# Nanobody substitutions against a Sphingomonas STAS/SEC14 domain-containing protein

The target is a STAS/SEC14 domain-containing protein from Sphingomonas.

Target sequence: MYDIVFERESALLATRWHRIFTPAEVAGYARAVMRGFLEARFHPGYRLLMDMSACGPQPQDTLAAFATQFRSFPRASRIAVVTTPSPVARAQILRRMPQPYLRLFDTAAEARAWVLA

Starting nanobody, numbered sequentially rather than by an antibody scheme: QVQLQESGGGLEQPGGSLRLSCATSGVTGEIVFTGWYRQAPGKQRELVATFFGKDFTLYADFVEGRFTISRDNAKNTVYLQMNGLRPEDTAVYYCHAYIYDEESRTAPDYWGQGTQVTVSS

The predicted pose of the binder on its target:
């Protein structure tokens, strides 16, 4: 499961994932993002924070589904990902999401500070 | 100015099919959403199907796989293929676009005038 927040004042879409997730949960997340974009009036240039620190490494088919969905979304200006210090989890993310405006962080506080700068 | 023009509505029998078209002109911004809403008499307007960003699609739960949204970018046209029509699909169907203009930093909604779909009981 995940928690999702649209912070209108900072144009920040923030999500925290609590566990290993499935392709079905990724599809549900995409629907929540679309509805939130509509309700909160988000547009290209928004900021994206993904906190995956509680999840650990993900199945490859789940990450592939996630990356595919993000390629279809309006472009974020910055993407901050909080991950565990696991080299496997970091490698999974970087392999699937090679965007030059994406950075990995050890803590949510560092990620938030950078993504909102 | 952005203009949306629907066509393809009409009267059908239950189980029948219709294809709606929406021609778009005057777009100078970035389309965030483009698709279809509907409004039955006495009801609020509700999402039917929409494109989000480049390629993602969102369908309302009531569609249950019966409708398919598509587009032809060369013709600036969005389509709604409606199969398995039911009497509860009777409504005015509106083309919708949510378009971000970076210069003004506004993202207004645009609506067509609507096309009537009627499914006999």
């Amino acid at each position: 499961m995940y928690d999702i927040v649209f912070e209108r004042e900072s144009a920040l879409l923030a999500t925290r994932w609590h566990r290993i997730f499935t392709p079905a949960e990724v599809a549900g997340y995409a629907r929540a993002v679309m509805r939130g974009f509509l309700e909160a009036r988000f547009h290209p240039g928004y900021r994206l924070l993904m906190d995956m620190s509680a999840c650990g490494p993900q199945p490859q088919d789940t990450l592939a589904a996630f990356a595919t969905q993000f390629r279809s979304f309006p472009r974020a200006s910055r993407i901050a990902v909080v991950t565990t210090p696991s080299p496997v989890a970091r490698a999974q993310i970087l392999r699937r999401m090679p965007q030059p405006y994406l950075r990995l962080f050890d803590t949510a506080a560092e990620a938030r500070a950078w993504v909102l700068a | 100015q952005v203009q949306l023009q629907e066509s393809g509505g009409g009267l059908e029998q239950p189980g029948g099919s219709l294809r709606l078209s929406c021609a778009t002109s005057g777009v100078t911004g970035e389309i965030v959403f483009t698709g279809w809403y509907r409004q039955a008499p006495g009801k609020q307007r509700e999402l039917v199907a929409t494109f989000f960003g480049k390629d993602f699609t969102l369908y309302a739960d009531f569609v249950e796989g019966r409708f398919t949204i598509s587009r032809d970018n060369a013709k600036n046209t969005v389509y709604l293929q409606m199969n398995g029509l039911r009497p509860e699909d009777t409504a005015v169907y509106y083309c919708h676009a949510y378009i971000y203009d970076e210069e003004s930093r506004t993202a207004p909604d645009y609506w067509g005038q609507g096309t009537q779909v009627t499914v006999s009981s």

All structures and effects on binding are computed predictions, not measurements.

## Mutant 1: F33G and D55N

With F33G in the binder's CDR1 and D55N in CDR2, predicted binding is reduced relative to the starting design, which remains the incumbent. F33 rests against target M34, F37 and L38, whereas glycine holds no steady contact. Position 55 only grazes target S72 before and after. Uncovering the hydrophobic helix face is the likelier cause, though the two substitutions are not separated.

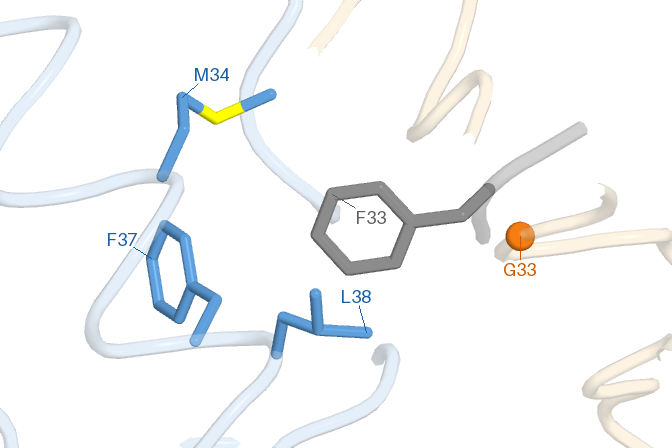
F33G beside target M34, F37 and L38, with the old side chain in gray, the new in orange and target residues in blue. These views use one predicted model apiece and draw its polar contacts as dashes; a bond that most other predictions lack is treated as absent in the text.

## Mutant 2: F52Y

F52Y, in CDR2, is predicted to bind worse. Phenylalanine sits among target V33, M34, F37, F73 and P74. Tyrosine gains hydrogen bonds to the backbone of target S72 and F73 but leaves V33 and F37, and binder K54 loses its backbone hydrogen bond to target S72. The new polar contacts apparently do not repay the disturbed hydrophobic fit.

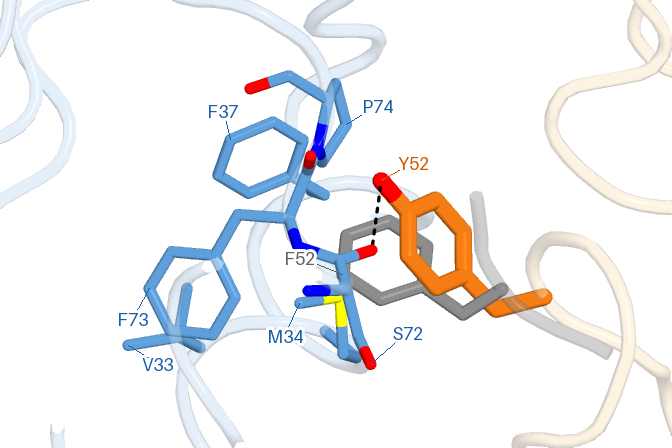
F52Y among target V33, M34, F37, S72, F73 and P74.

## Mutant 3: Y98T

For Y98T, in CDR3, predicted affinity decreases. Tyrosine lies against target R41 and hydrogen bonds to the backbone of R41 and F42. Threonine also carries a hydroxyl, but it seems too short to deliver it to that loop, and it makes only marginal contact with R41.

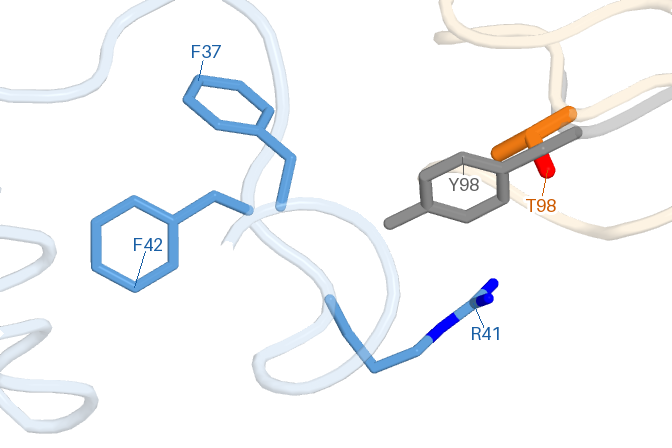
Y98T near target F37, R41 and F42.

## Mutant 4: Y98L and D109R

Pairing Y98L with D109R in CDR3 makes predicted binding much weaker. The mutant cannot be placed reliably on the target, so only the old contacts offer clues. Leucine cannot form the side-chain hydrogen bonds of Y98, and D109R replaces the salt-bridge partner of target R41 with a like charge. Either could contribute.

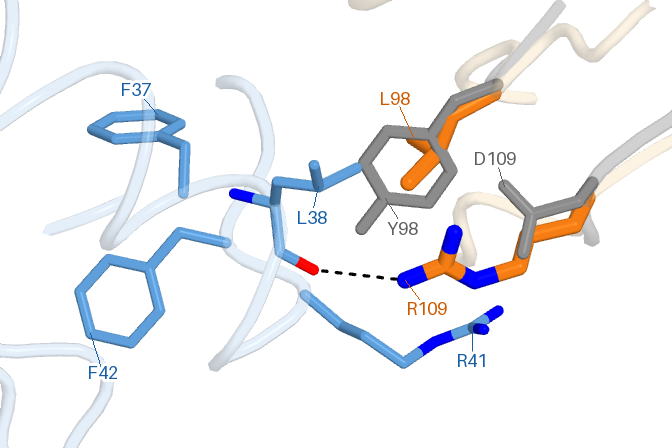
Y98L and D109R with target F37, L38, R41 and F42.

## Mutant 5: Y98D and A107Q

The CDR3 combination of Y98D and A107Q is computed to be unfavorable. D98 forms a salt bridge with target R41, while Q107 keeps the backbone hydrogen bond that alanine makes to R41 and adds a bond to the backbone of target F42. These gains may fall short of replacing the tyrosine's ring contact and hydrogen bonds.

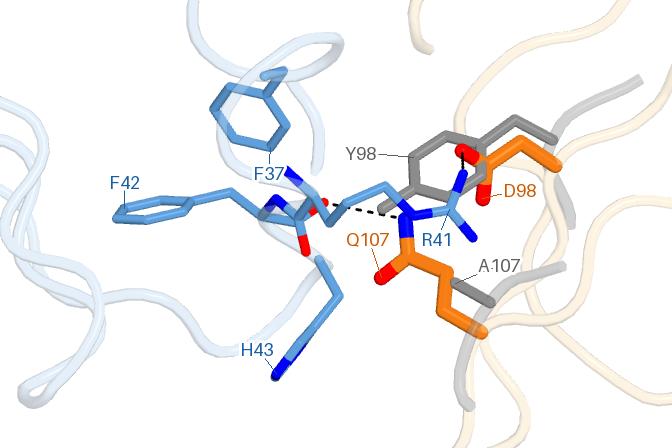
Y98D and A107Q alongside target R41, F42 and H43.

## Mutant 6: L58I and Y98R

When L58I in CDR2 accompanies Y98R, predicted binding is reduced. Isoleucine touches target R31 and M34, as leucine does, though nearby binder F56 loses contact with target Q69. R98 hydrogen bonds to the backbone of target F37 and L38 and brings its positive charge close to target R41. Repulsion and the altered branching at position 58 are both candidates, and this mutant alone cannot distinguish them.

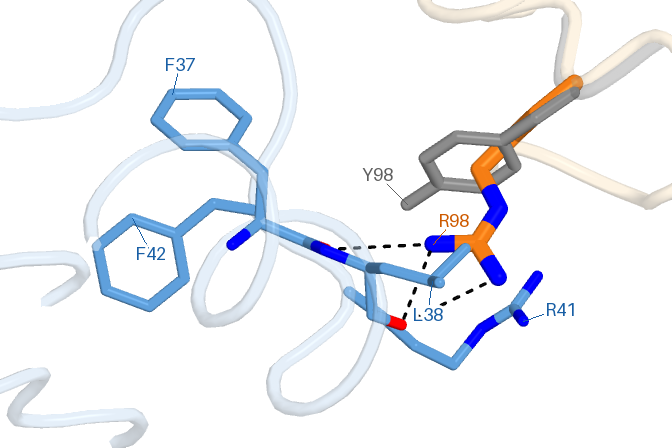
Y98R beside target F37, L38, R41 and F42.

## Mutant 7: Y98W and Y100M

The mutant carrying Y98W and Y100M is predicted to bind far worse, and no dependable bound structure emerges. In the incumbent, these two CDR3 tyrosines cover the target loop from R41 to P44, with Y100 against H43 and P44. Tryptophan is bulkier and lacks the hydroxyl, while methionine gives up a flat ring, so the hold on this loop may suffer at both ends.

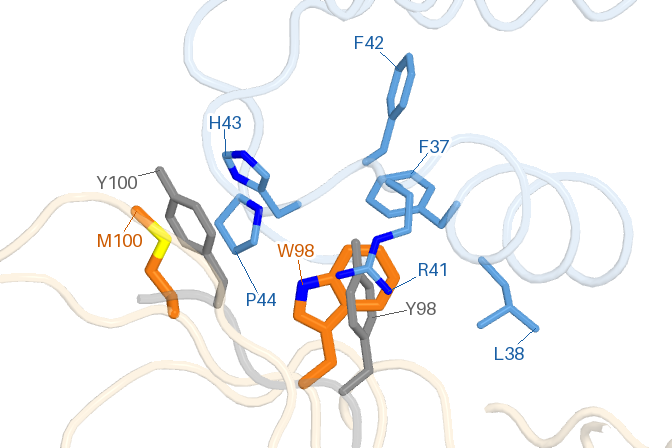
Y98W and Y100M with the target loop from R41 to P44.

## Mutant 8: F56Y and T57A

F56Y and T57A in CDR2 leave predicted binding essentially unchanged, so the incumbent stays. The ring at position 56 keeps target M34, Q69 and S72 and trades A30 for F73. Alanine loses the threonine's faint contact with target M34, and the backbone bond from binder K54 to target S72 disappears. These shifts appear either minor or mutually offsetting.

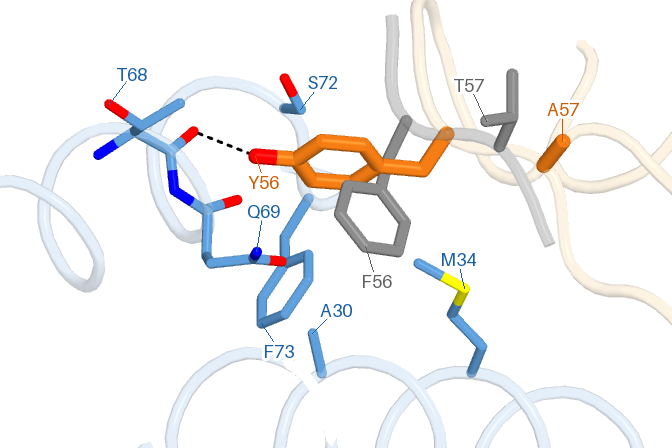
F56Y and T57A near target A30, M34, Q69, S72 and F73.

## Mutant 9: Y98R

With Y98R alone, predicted affinity holds about level, and the substitution is not kept. Despite their like charges, the arginine lies along target R41, and it hydrogen bonds to the backbone of target L38. A long side chain that reaches the target backbone can apparently stand in for tyrosine. This points to L58I as the liability in mutant 6, at least alongside R98.

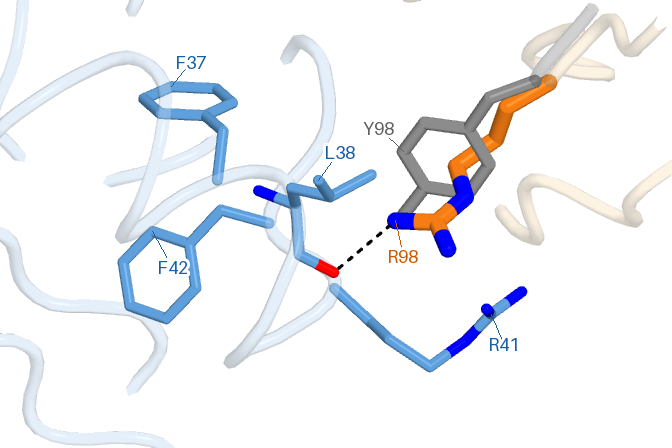
Y98R with target F37, L38, R41 and F42.

## Mutant 10: E30F and Y100T

Combining E30F in CDR1 with Y100T in CDR3 sharply reduces predicted binding. Both original residues touch target P44, and Y100 also meets target H43. The mutant's placement is too uncertain to read new contacts. Losing the Y100 ring is a plausible cause shared with mutant 7, but neither mutant isolates it.

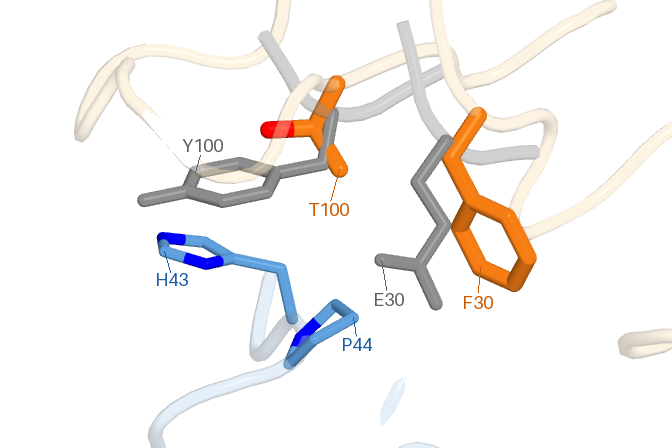
Y100T and E30F with target H43 and P44.

## Mutant 11: Y98A

Y98A is computed to be strongly unfavorable. Alanine makes no lasting contact with the target, giving up both the ring contact with target R41 and the hydrogen bonds to the R41 and F42 backbone. As a single substitution, it shows how heavily the modelled interface depends on this side chain.

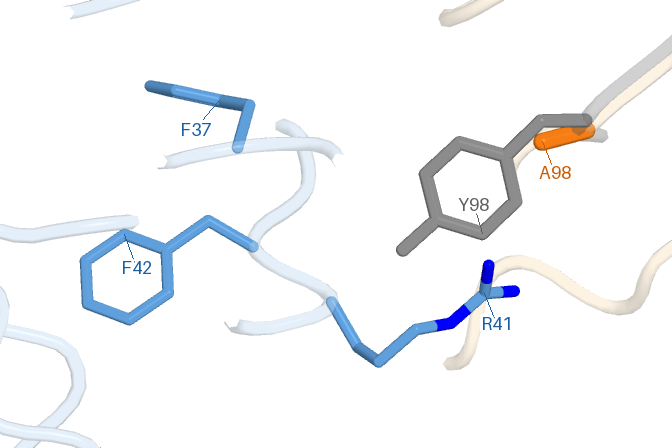
Y98A near target F37, R41 and F42.

## Mutant 12: F52Y and F56W

With F52Y and F56W together, predicted binding is weaker. W56 retains the contacts of phenylalanine and adds a hydrogen bond to target Q69. Y52 again loses target V33, and binder K54 loses its backbone bond to target S72. F52Y is unfavorable alone and could account for the result; the larger ring at position 56 does not rescue it.

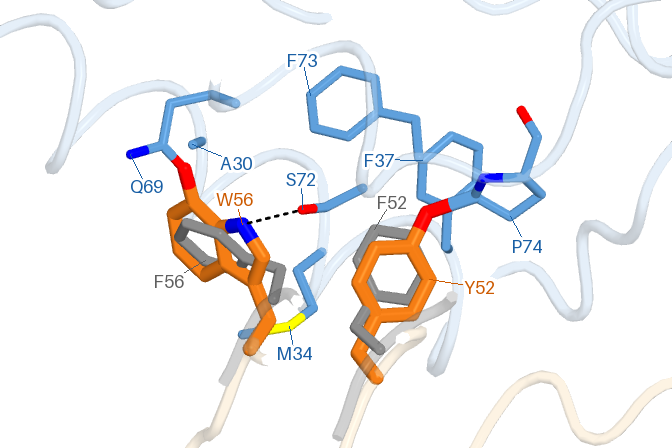
F56W and F52Y among target M34, F37, Q69, S72, F73 and P74.

## Mutant 13: G53M

G53M, in CDR2, improves predicted binding, and this mutant becomes the incumbent. Glycine only skims target S72 and P74, whereas methionine settles against target F73 and P74. Elsewhere, binder A107 gains target H43, while binder E30, F52 and K54 loosen their hold on target P44, V33 and S72, respectively. Covering the nonpolar loop surface with a flexible hydrophobic side chain seems to outweigh those losses.

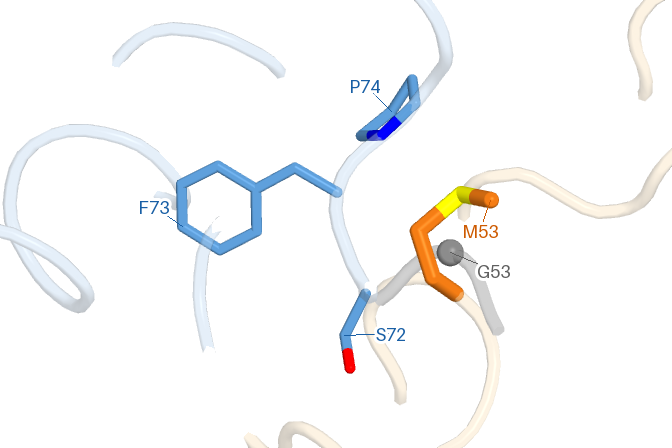
G53M beside target S72, F73 and P74.

## Mutant 14: M53D and Y98E

Introducing M53D and Y98E into the new incumbent causes a large decrease in predicted affinity, with no trustworthy model of the complex. Aspartate would put a charge where methionine covers target F73 and P74. Glutamate might pair with target R41, but it cannot donate a hydrogen bond as tyrosine does. The share of each substitution is unresolved.

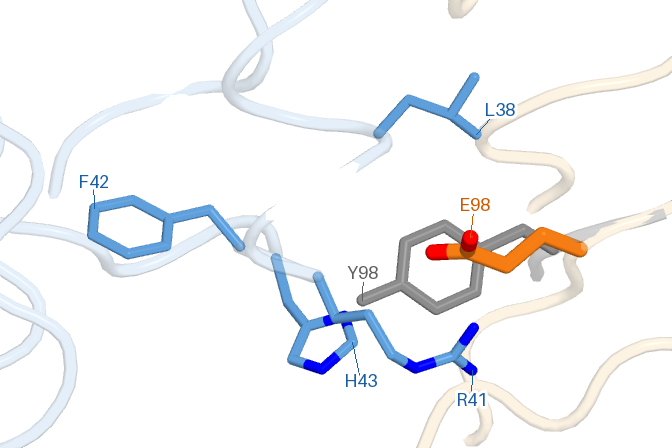
Y98E with target L38, R41, F42 and H43.

## Mutant 15: E30L and M53V

E30L with M53V is predicted to bind worse than the incumbent. Leucine makes fuller contact with target P44 than glutamate does, but valine reaches only target P74 and loses F73. This suggests that position 53 needs length as well as hydrophobicity, although an effect of E30L cannot be excluded.

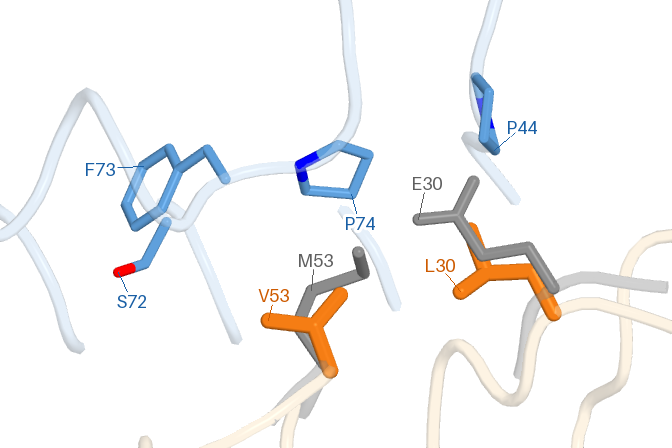
M53V and E30L with target P44, F73 and P74.

## Mutant 16: D109N

After D109N, predicted binding is about the same, and the incumbent keeps its aspartate. The salt bridge to target R41 gives way to a glancing contact from asparagine. That ion pair apparently adds little, perhaps because water competes for both charges. Neutralizing this position is a milder change than the charge reversal in mutant 4.

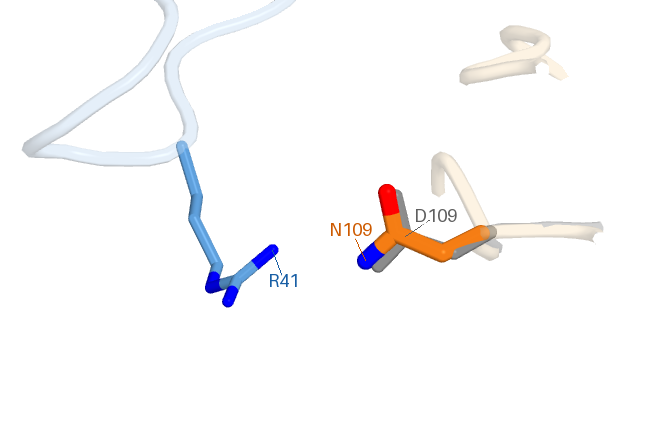
D109N next to target R41.

## Mutant 17: D55T and F56L

D55T and F56L in CDR2 give stronger predicted binding, and both pass into the incumbent. T55 lightly brushes target S72, where aspartate has no steady contact in the G53M background. L56 keeps target M34, S72 and F73 while releasing Q69, and binder F52 regains target V33. A smaller side chain may let CDR2 seat better, or removing the charge may help; neither substitution can be credited alone.

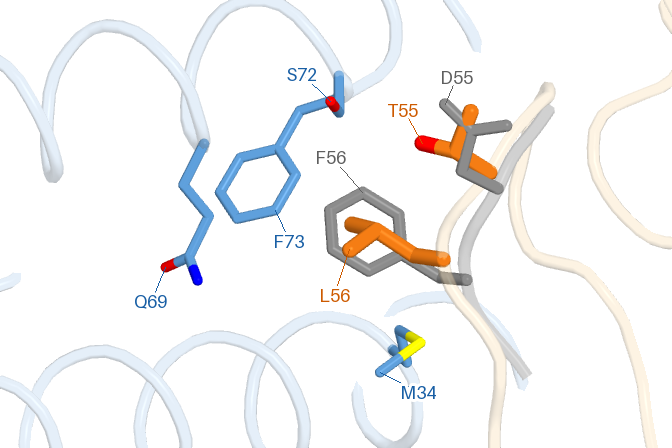
F56L and D55T near target M34, Q69, S72 and F73.

## The resulting design

Mutant 17 is the best design overall. It carries G53M, D55T and F56L, has a confidently modelled interface, and is predicted to bind far better than the starting nanobody.

Final sequence: QVQLQESGGGLEQPGGSLRLSCATSGVTGEIVFTGWYRQAPGKQRELVATFFMKTLTLYADFVEGRFTISRDNAKNTVYLQMNGLRPEDTAVYYCHAYIYDEESRTAPDYWGQGTQVTVSS

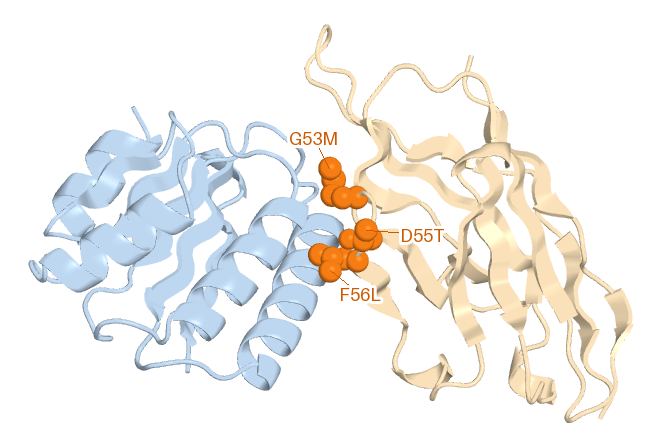
The whole final complex, with the target in pale blue, the binder in pale orange and side chains that differ from the start as orange spheres.

## What the predictions favor against this target

The predictions favor hydrophobic coverage of the target helix at V33, M34, F37 and L38 and of the adjacent F73 and P74. Binder F33 and F52 supply it with phenylalanine rings, and position 53 does best with the long, nonpolar methionine. Position 56 need not be aromatic, since leucine is favored when paired with T55. At position 58, leucine appears preferable to isoleucine.

Along the target loop from R41 to P44, the predictions favor a long side chain at binder position 98 that can hydrogen bond to the target backbone, with tyrosine and arginine performing similarly. Y100 is worth keeping against target H43 and P44, although that evidence comes only from paired substitutions. The negative charge of binder D109 appears dispensable.

The computed outcomes argue against short side chains at position 98 and a hydroxyl on F52. Less directly, they disfavor stripping F33, shortening or charging M53, and placing arginine at position 109. Extra hydrogen bonds or salt bridges do not by themselves raise predicted affinity here, particularly when they come at the cost of a well-fitted ring.